Designing a minibinder against Methylophilus phosphohistidine phosphatase

Target, phosphohistidine phosphatase (possibly a single domain of it): MAVRNLILWRHAEAEDLLHGHSDLERALTKKGHKQAKQMAAWLKKYLPKQTYAMVSPALRTKETAAYWADGWQEENRLAPERPLQPILQLLEQSPFEHIMLVGHQPWIGELAAQCLGMEDTQLSIKKGAVWWLRLPKSGPPYKLYSVQSPDLVE

Starting binder: MERYELPDGITAIVLPIETGSIKFVIILQYKKNVAFVFFVKGKFLVETDDDESFDAETFEEAEEIAER

Backbone model:
């Protein structure tokens, strides 16, 4: 069964890599926390009920998602720098109609481009932004249903 | 979605957005650079590869930003 609503959320602004720390430990900045809170409010208002969320193990993605809900699933295949194909398999095998992924460039933009039928285009989803893709009843490609970002939220 | 070849080697892709007040995003490709252009409240918002954003009053100005 194909995922009908695929919601792609890139983590909000994060601190630079600290000396002596790993990339996975990078936390959100003060601005990033504000961005994530604003975006989470929008998501709570508009997401389909029973959206199943999967979140990268990176601290910045977990801190971002925490503003939306406590009930998301940590998923290692969404970690930074991971290849796209295992993520595609995860989505293809999913029983859920509505899935949100909280993750990172470049894979999150690569996934969007593939779903939209834009394989030659490098898509860059901005930090904190949501690209919401919806599968038409006629099948692929997905359509861009909604876009929201910290710069666009009012 | 529709793809256009513009002067000066810019490719423009118009990607409709089905809901909300923003009706489309325009993706401008110039050499290795990619910019995303939204029309919001009578102005263009241009998002570039480096996570920077710029306001533009005209589409020509948005194109100039994308070429940077």

Every structure and binding outcome here is a computed prediction, with no experimental measurement behind it.

1. If the binder is given Leu15Asp + Pro16Arg + Phe38Gln, it is predicted to bind far worse than the starting design, which remains the current lead. Binder Leu15 originally rests against target Met118 and Leu144, and Phe38 against target Val147 and Leu152, while Pro16 only grazes the surface. The variant has no reliable pose, but putting polar groups on these hydrophobic patches is a plausible cause.

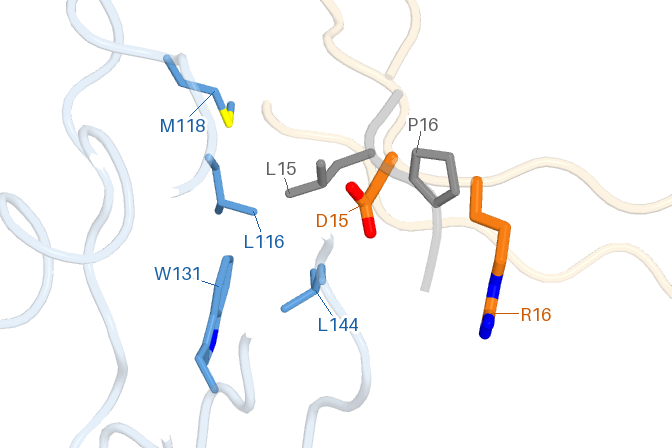
Leu15Asp + Pro16Arg laid onto the earlier pose near target Met118 and Leu144, with old side chains gray, new ones orange and target residues blue. Dashes in these pictures mark polar contacts in a single prediction; the text goes by what most predictions agree on, which may be fewer bonds.

2. The Arg3Tyr + Pro16Ala + Thr19Phe + Leu45Ile variant's predicted engagement with the target fades sharply. In the lead, binder loop residue Thr19 packs against target Tyr145 and hydrogen-bonds to its backbone, and Leu45 touches target Leu152. Phenylalanine is bulky and lacks a hydroxyl, so it may fit poorly, but with no trustworthy pose the cause stays open.

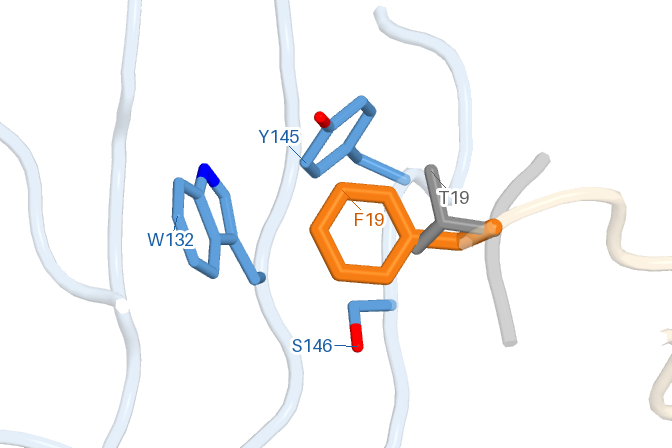
Thr19Phe laid onto the earlier pose beside target Tyr145 and Ser146.

3. Ser21Asn + Ile22Pro is predicted to be tighter than the current lead, and replaces it. Binder position 21 makes no lasting contact before or after. Pro22 gives up isoleucine's packing on target Leu152 and only brushes Val147, while binder Val40 now meets Leu152. Proline may stiffen the loop helpfully, though the contacts alone do not explain the gain.

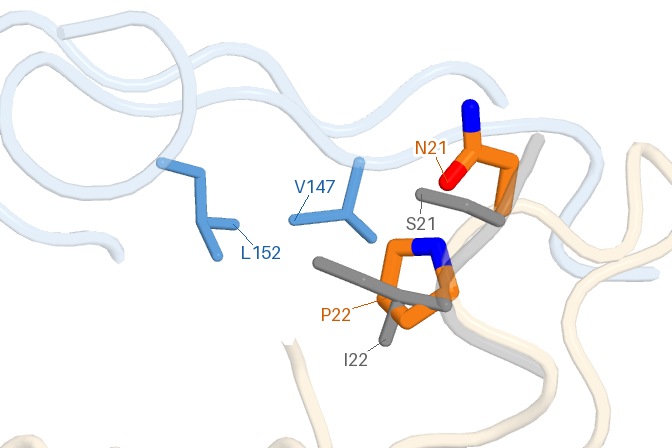
Ser21Asn + Ile22Pro near target Val147 and Leu152.

4. With Thr19Ser + Gln29Glu + Val34Gln + Asp49Ser, the binder is predicted to bind better, and all four mutations are carried forward. Ser19 preserves threonine's contacts, and positions 29 and 49 remain peripheral. Val34 only packs on target Gln122, whereas Gln34 hydrogen-bonds to the backbone of target Gln122 and Ser124 and to the Ser124 side chain. An amide suits this polar loop, and may outweigh the loss of binder Arg3's salt bridge to target Asp120 and of binder Ile13's packing on target Thr121.

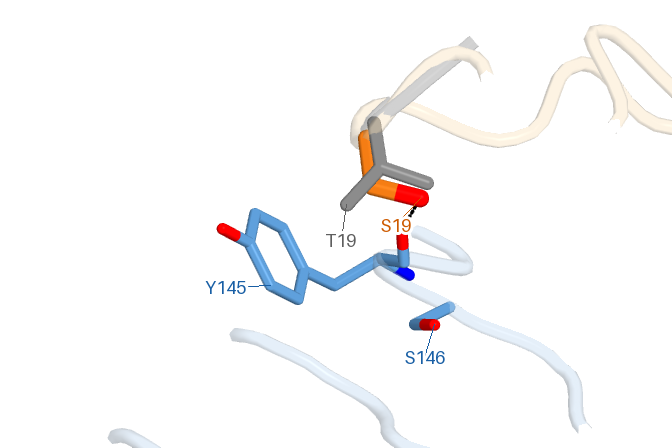
Thr19Ser beside target Tyr145 and Ser146.

5. The Glu47Asp + Ser49Asn variant's modelled hold on the target weakens. The shorter Asp47 gains a salt bridge to target Lys126, but loses the hydrogen bond to Ser149 and still sits near negatively charged Asp151. Asn49 makes no steady contact, and binder Asp51 loses its packing and backbone hydrogen bond with target Lys127. A new salt bridge need not repay such losses.

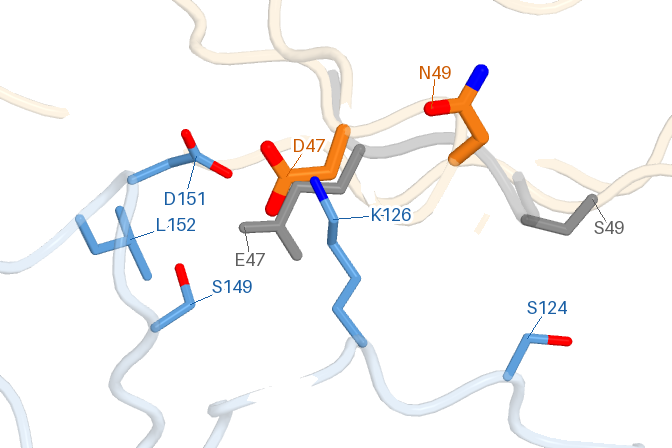
Glu47Asp + Ser49Asn near target Lys126, Ser149 and Asp151.

6. Pro16Val + Phe38Glu + Glu47Asp + Asp51Val is expected to be far looser than the current lead. No dependable pose emerges, so we reason from the old contacts. Glu38 would bring charge to hydrophobic target Val147 and Leu152, while Val51 cannot keep aspartate's salt bridges to target Arg10 and Lys127. Either mismatch could contribute.

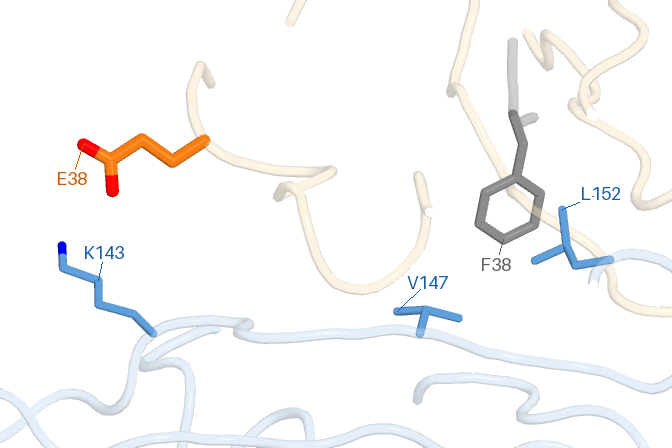
Phe38Glu laid onto the earlier pose near target Val147 and Leu152.

7. Given Ile27Val + Val40Ala + Glu47Asp, the binder is predicted to bind much worse. Asp47 repeats the exchange seen in step 5. Ala40 no longer reaches target Leu152, and Val27 loses a faint contact with target Met118. Trimming these strand residues may leave hydrophobic surface poorly covered.

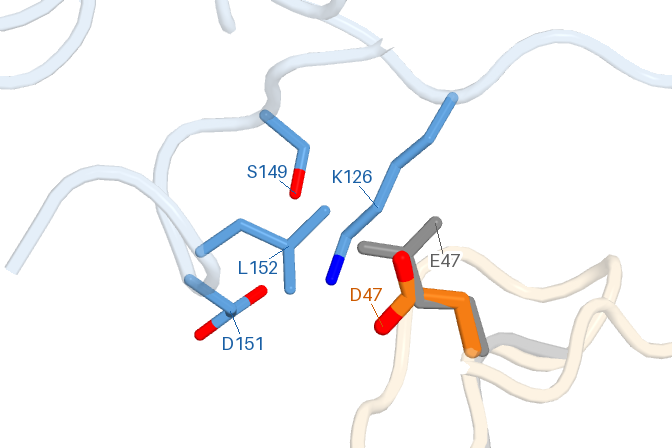
Glu47Asp among target Lys126, Ser149 and Asp151.

8. For Pro16Met + Val25Ile + Phe36Tyr + Phe38Lys, predicted engagement falls steeply. Ile25 adds packing on target Trp131 and Val147, and Tyr36 adds a hydrogen bond to the target Ser124 backbone. However, Lys38 trades the ring's packing on target Val147 and Leu152 for a hydrogen bond to Ser149, and binder Ser19 and Gln34 lose hydrogen bonds. The lost aromatic packing is again a suspect.

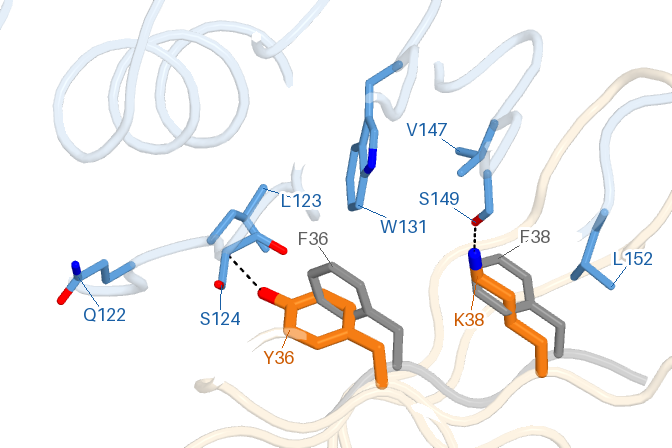
Phe36Tyr + Phe38Lys near target Ser124, Trp131, Val147 and Leu152.

9. Val25Leu + Phe36His is predicted to be about level with the current lead, which stays. The longer Leu25 packs on target Trp131 and Leu144, which valine only grazes. His36 keeps target Trp131 but lets go of Leu123 and Ser124, and binder Gln34 and Asp51 each give up some hydrogen bonding. Gains and losses may cancel.

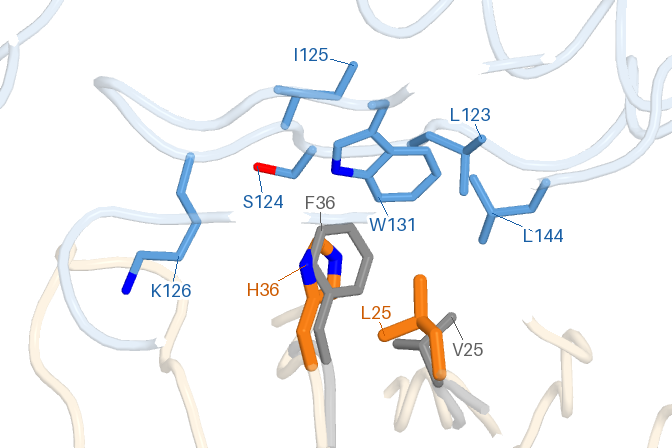
Val25Leu + Phe36His near target Leu123, Trp131 and Leu144.

10. If the binder receives Glu18Pro + Val40Glu + Glu47Ala, it is expected to bind far worse. The pose is too uncertain to read. Glu18 pairs backbone to backbone with target Leu144, and proline, lacking an amide hydrogen, may disturb that pairing. Glu40 would also put charge beside target Leu152, and Ala47 cannot hydrogen-bond to target Ser149 through its side chain.

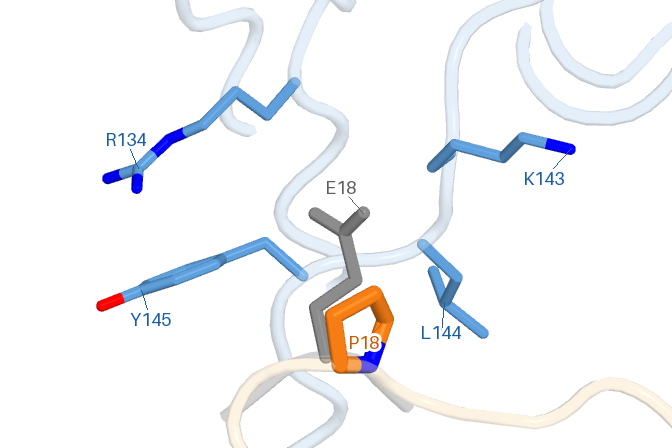
Glu18Pro near target Lys143, Leu144 and Tyr145.

11. The Leu15Ile + Ser19Val + Phe38Ser + Lys41Glu variant's computed engagement drops a long way, again without a credible pose. Ile15 is a conservative swap beside target Leu144, but Val19 lacks a hydroxyl for target Tyr145 and Ser38 is too small to replace the ring. Glu41 reverses a charge where lysine hydrogen-bonds to the backbone of target Glu154. These effects cannot be separated.

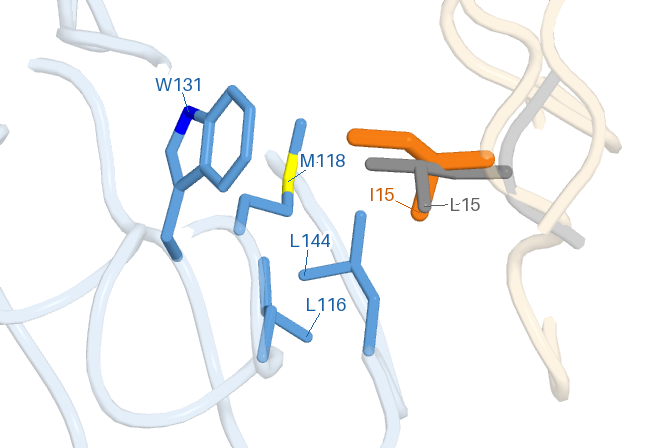
Leu15Ile near target Met118, Trp131 and Leu144.

12. Arg3Met + Glu18Tyr + Phe36Trp + Glu47Ser is predicted to be much looser than the current lead. Met3 and Tyr18 keep the old contacts, and Trp36 spreads across target Ile125, Lys126, Ala129, Trp131 and Val147. Ser47 loses the bond to target Ser149, while binder Gln34 and Asp51 shift their hydrogen bonding. The contacts do not clearly explain so large a fall.

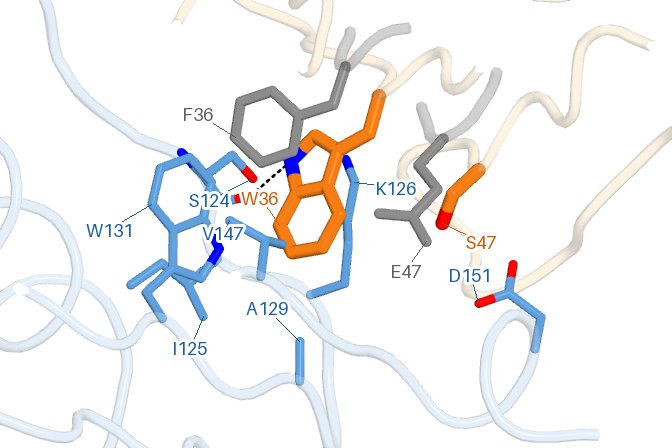
Phe36Trp + Glu47Ser near target Lys126, Trp131 and Asp151.

13. With Met1Phe + Ser49Ile, the binder is predicted to bind worse. Phe1 rests on target Met118 as methionine does, Ile49 now packs on target Ser124, and binder Ile13 regains target Thr121. Nothing in these contacts accounts for the decline, a reminder that added packing is no guarantee of improvement.

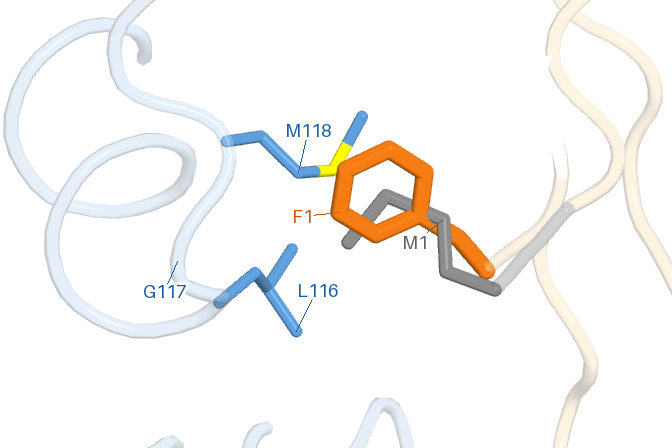
Met1Phe beside target Leu116, Gly117 and Met118.

14. The Glu18Ile + Phe36Leu + Phe38Ser + Ser53Arg variant's modelled grip loosens greatly. Ile18 keeps the backbone pairing, and Arg53 replaces a hydrogen bond to target Asp151 with a salt bridge. But Leu36 retains only target Trp131, and Ser38 makes no steady contact. Uncovering target Val147 and Leu152 may cost more than the new charge pair returns.

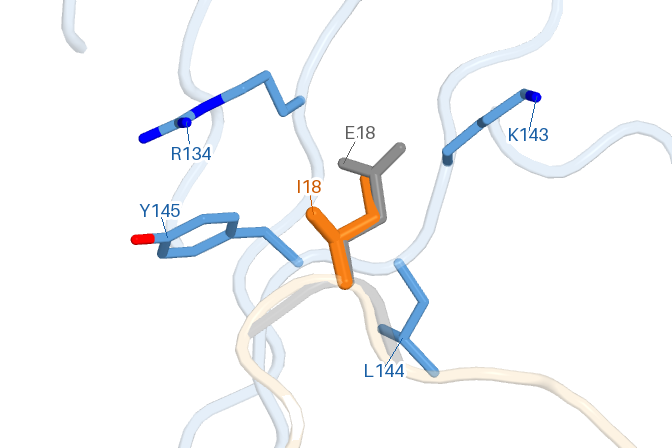
Glu18Ile near target Lys143, Leu144 and Tyr145.

15. Leu15Ile + Phe36Asn + Glu47Gln is predicted to be tighter, and becomes the current lead. Ile15 reaches target Met118 as well as Leu144. Asn36 exchanges aromatic packing for a hydrogen bond to the target Ser124 backbone. Gln47 keeps glutamate's length and its bond to target Ser149, but sheds the charge and now hydrogen-bonds to Asp151. Relieving that repulsion plausibly helps, even though binder Asp51 loses its salt bridge to target Lys127; no mutation here is tested alone.

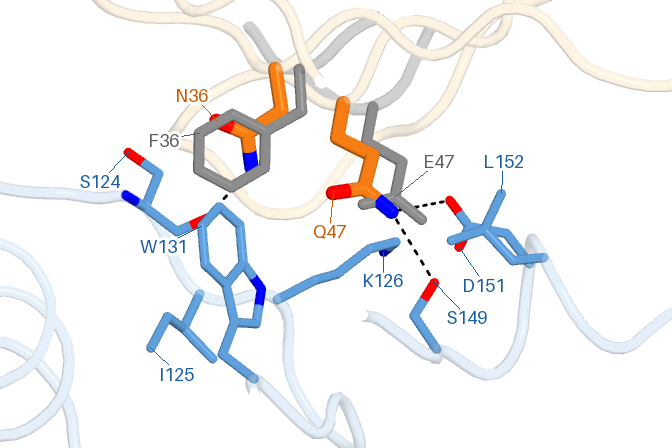
Phe36Asn + Glu47Gln near target Ser124, Ser149 and Asp151.

16. Given Ile13Arg + Glu18Asp + Lys41Arg, the binder is expected to bind about the same, so the lead stays. Arg13 keeps target Met118 and adds a salt bridge to Asp120, while Arg41 moves its hydrogen bonding from the backbone of target Glu154 to that of Asp151 and Leu152. Asp18 loses packing on target Lys143 and backbone pairing with Tyr145, which may offset the gains.

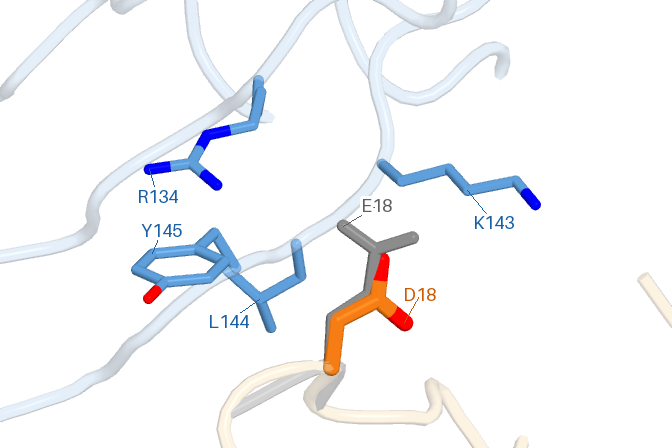
Glu18Asp near target Lys143, Leu144 and Tyr145.

The best design comes from step 15 and includes the mutations of steps 3 and 4. It has a confidently modelled interface and is predicted to bind far better than the starting design.

Final binder: MERYELPDGITAIVIPIESGNPKFVIILEYKKNQANVFFVKGKFLVQTSDDESFDAETFEEAEEIAER

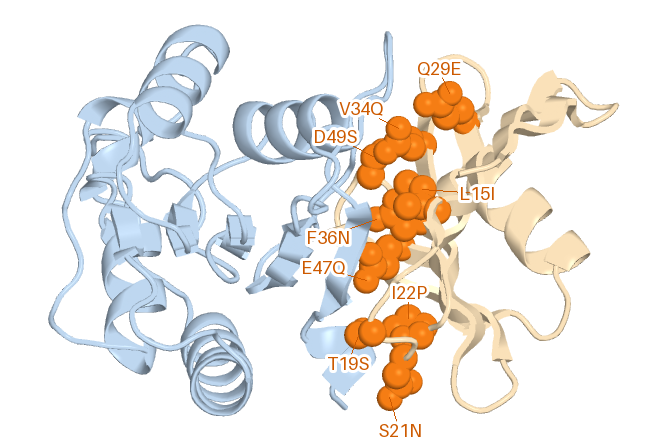
The final complex, with the target pale blue, the binder pale orange and side chains that differ from the start as orange spheres.

The predictions favor hydrophobic cover for the target's nonpolar patches: binder Ile15 and Ile17 around target Leu144, and Phe38, Val40 and Leu45 around target Leu152, with Phe38 also on Val147. Binder positions 18 and 19 pair with the backbone of target Leu144 and Tyr145, and a small hydroxyl side chain fits at 19.

On the polar surfaces, the predictions favor neutral amides: binder Gln34 and Asn36 at target Ser124, and Gln47 between target Ser149 and Asp151. Binder Asp51 supplies a negative charge for target Arg10, and Ser53 a hydrogen bond to target Asp151.

They disfavor polar replacements for binder Phe38, a smaller or charged residue at 40, shortening position 47 and replacing Pro16. Because mutations always come in groups here, these are recurring patterns whose individual effects remain uncertain.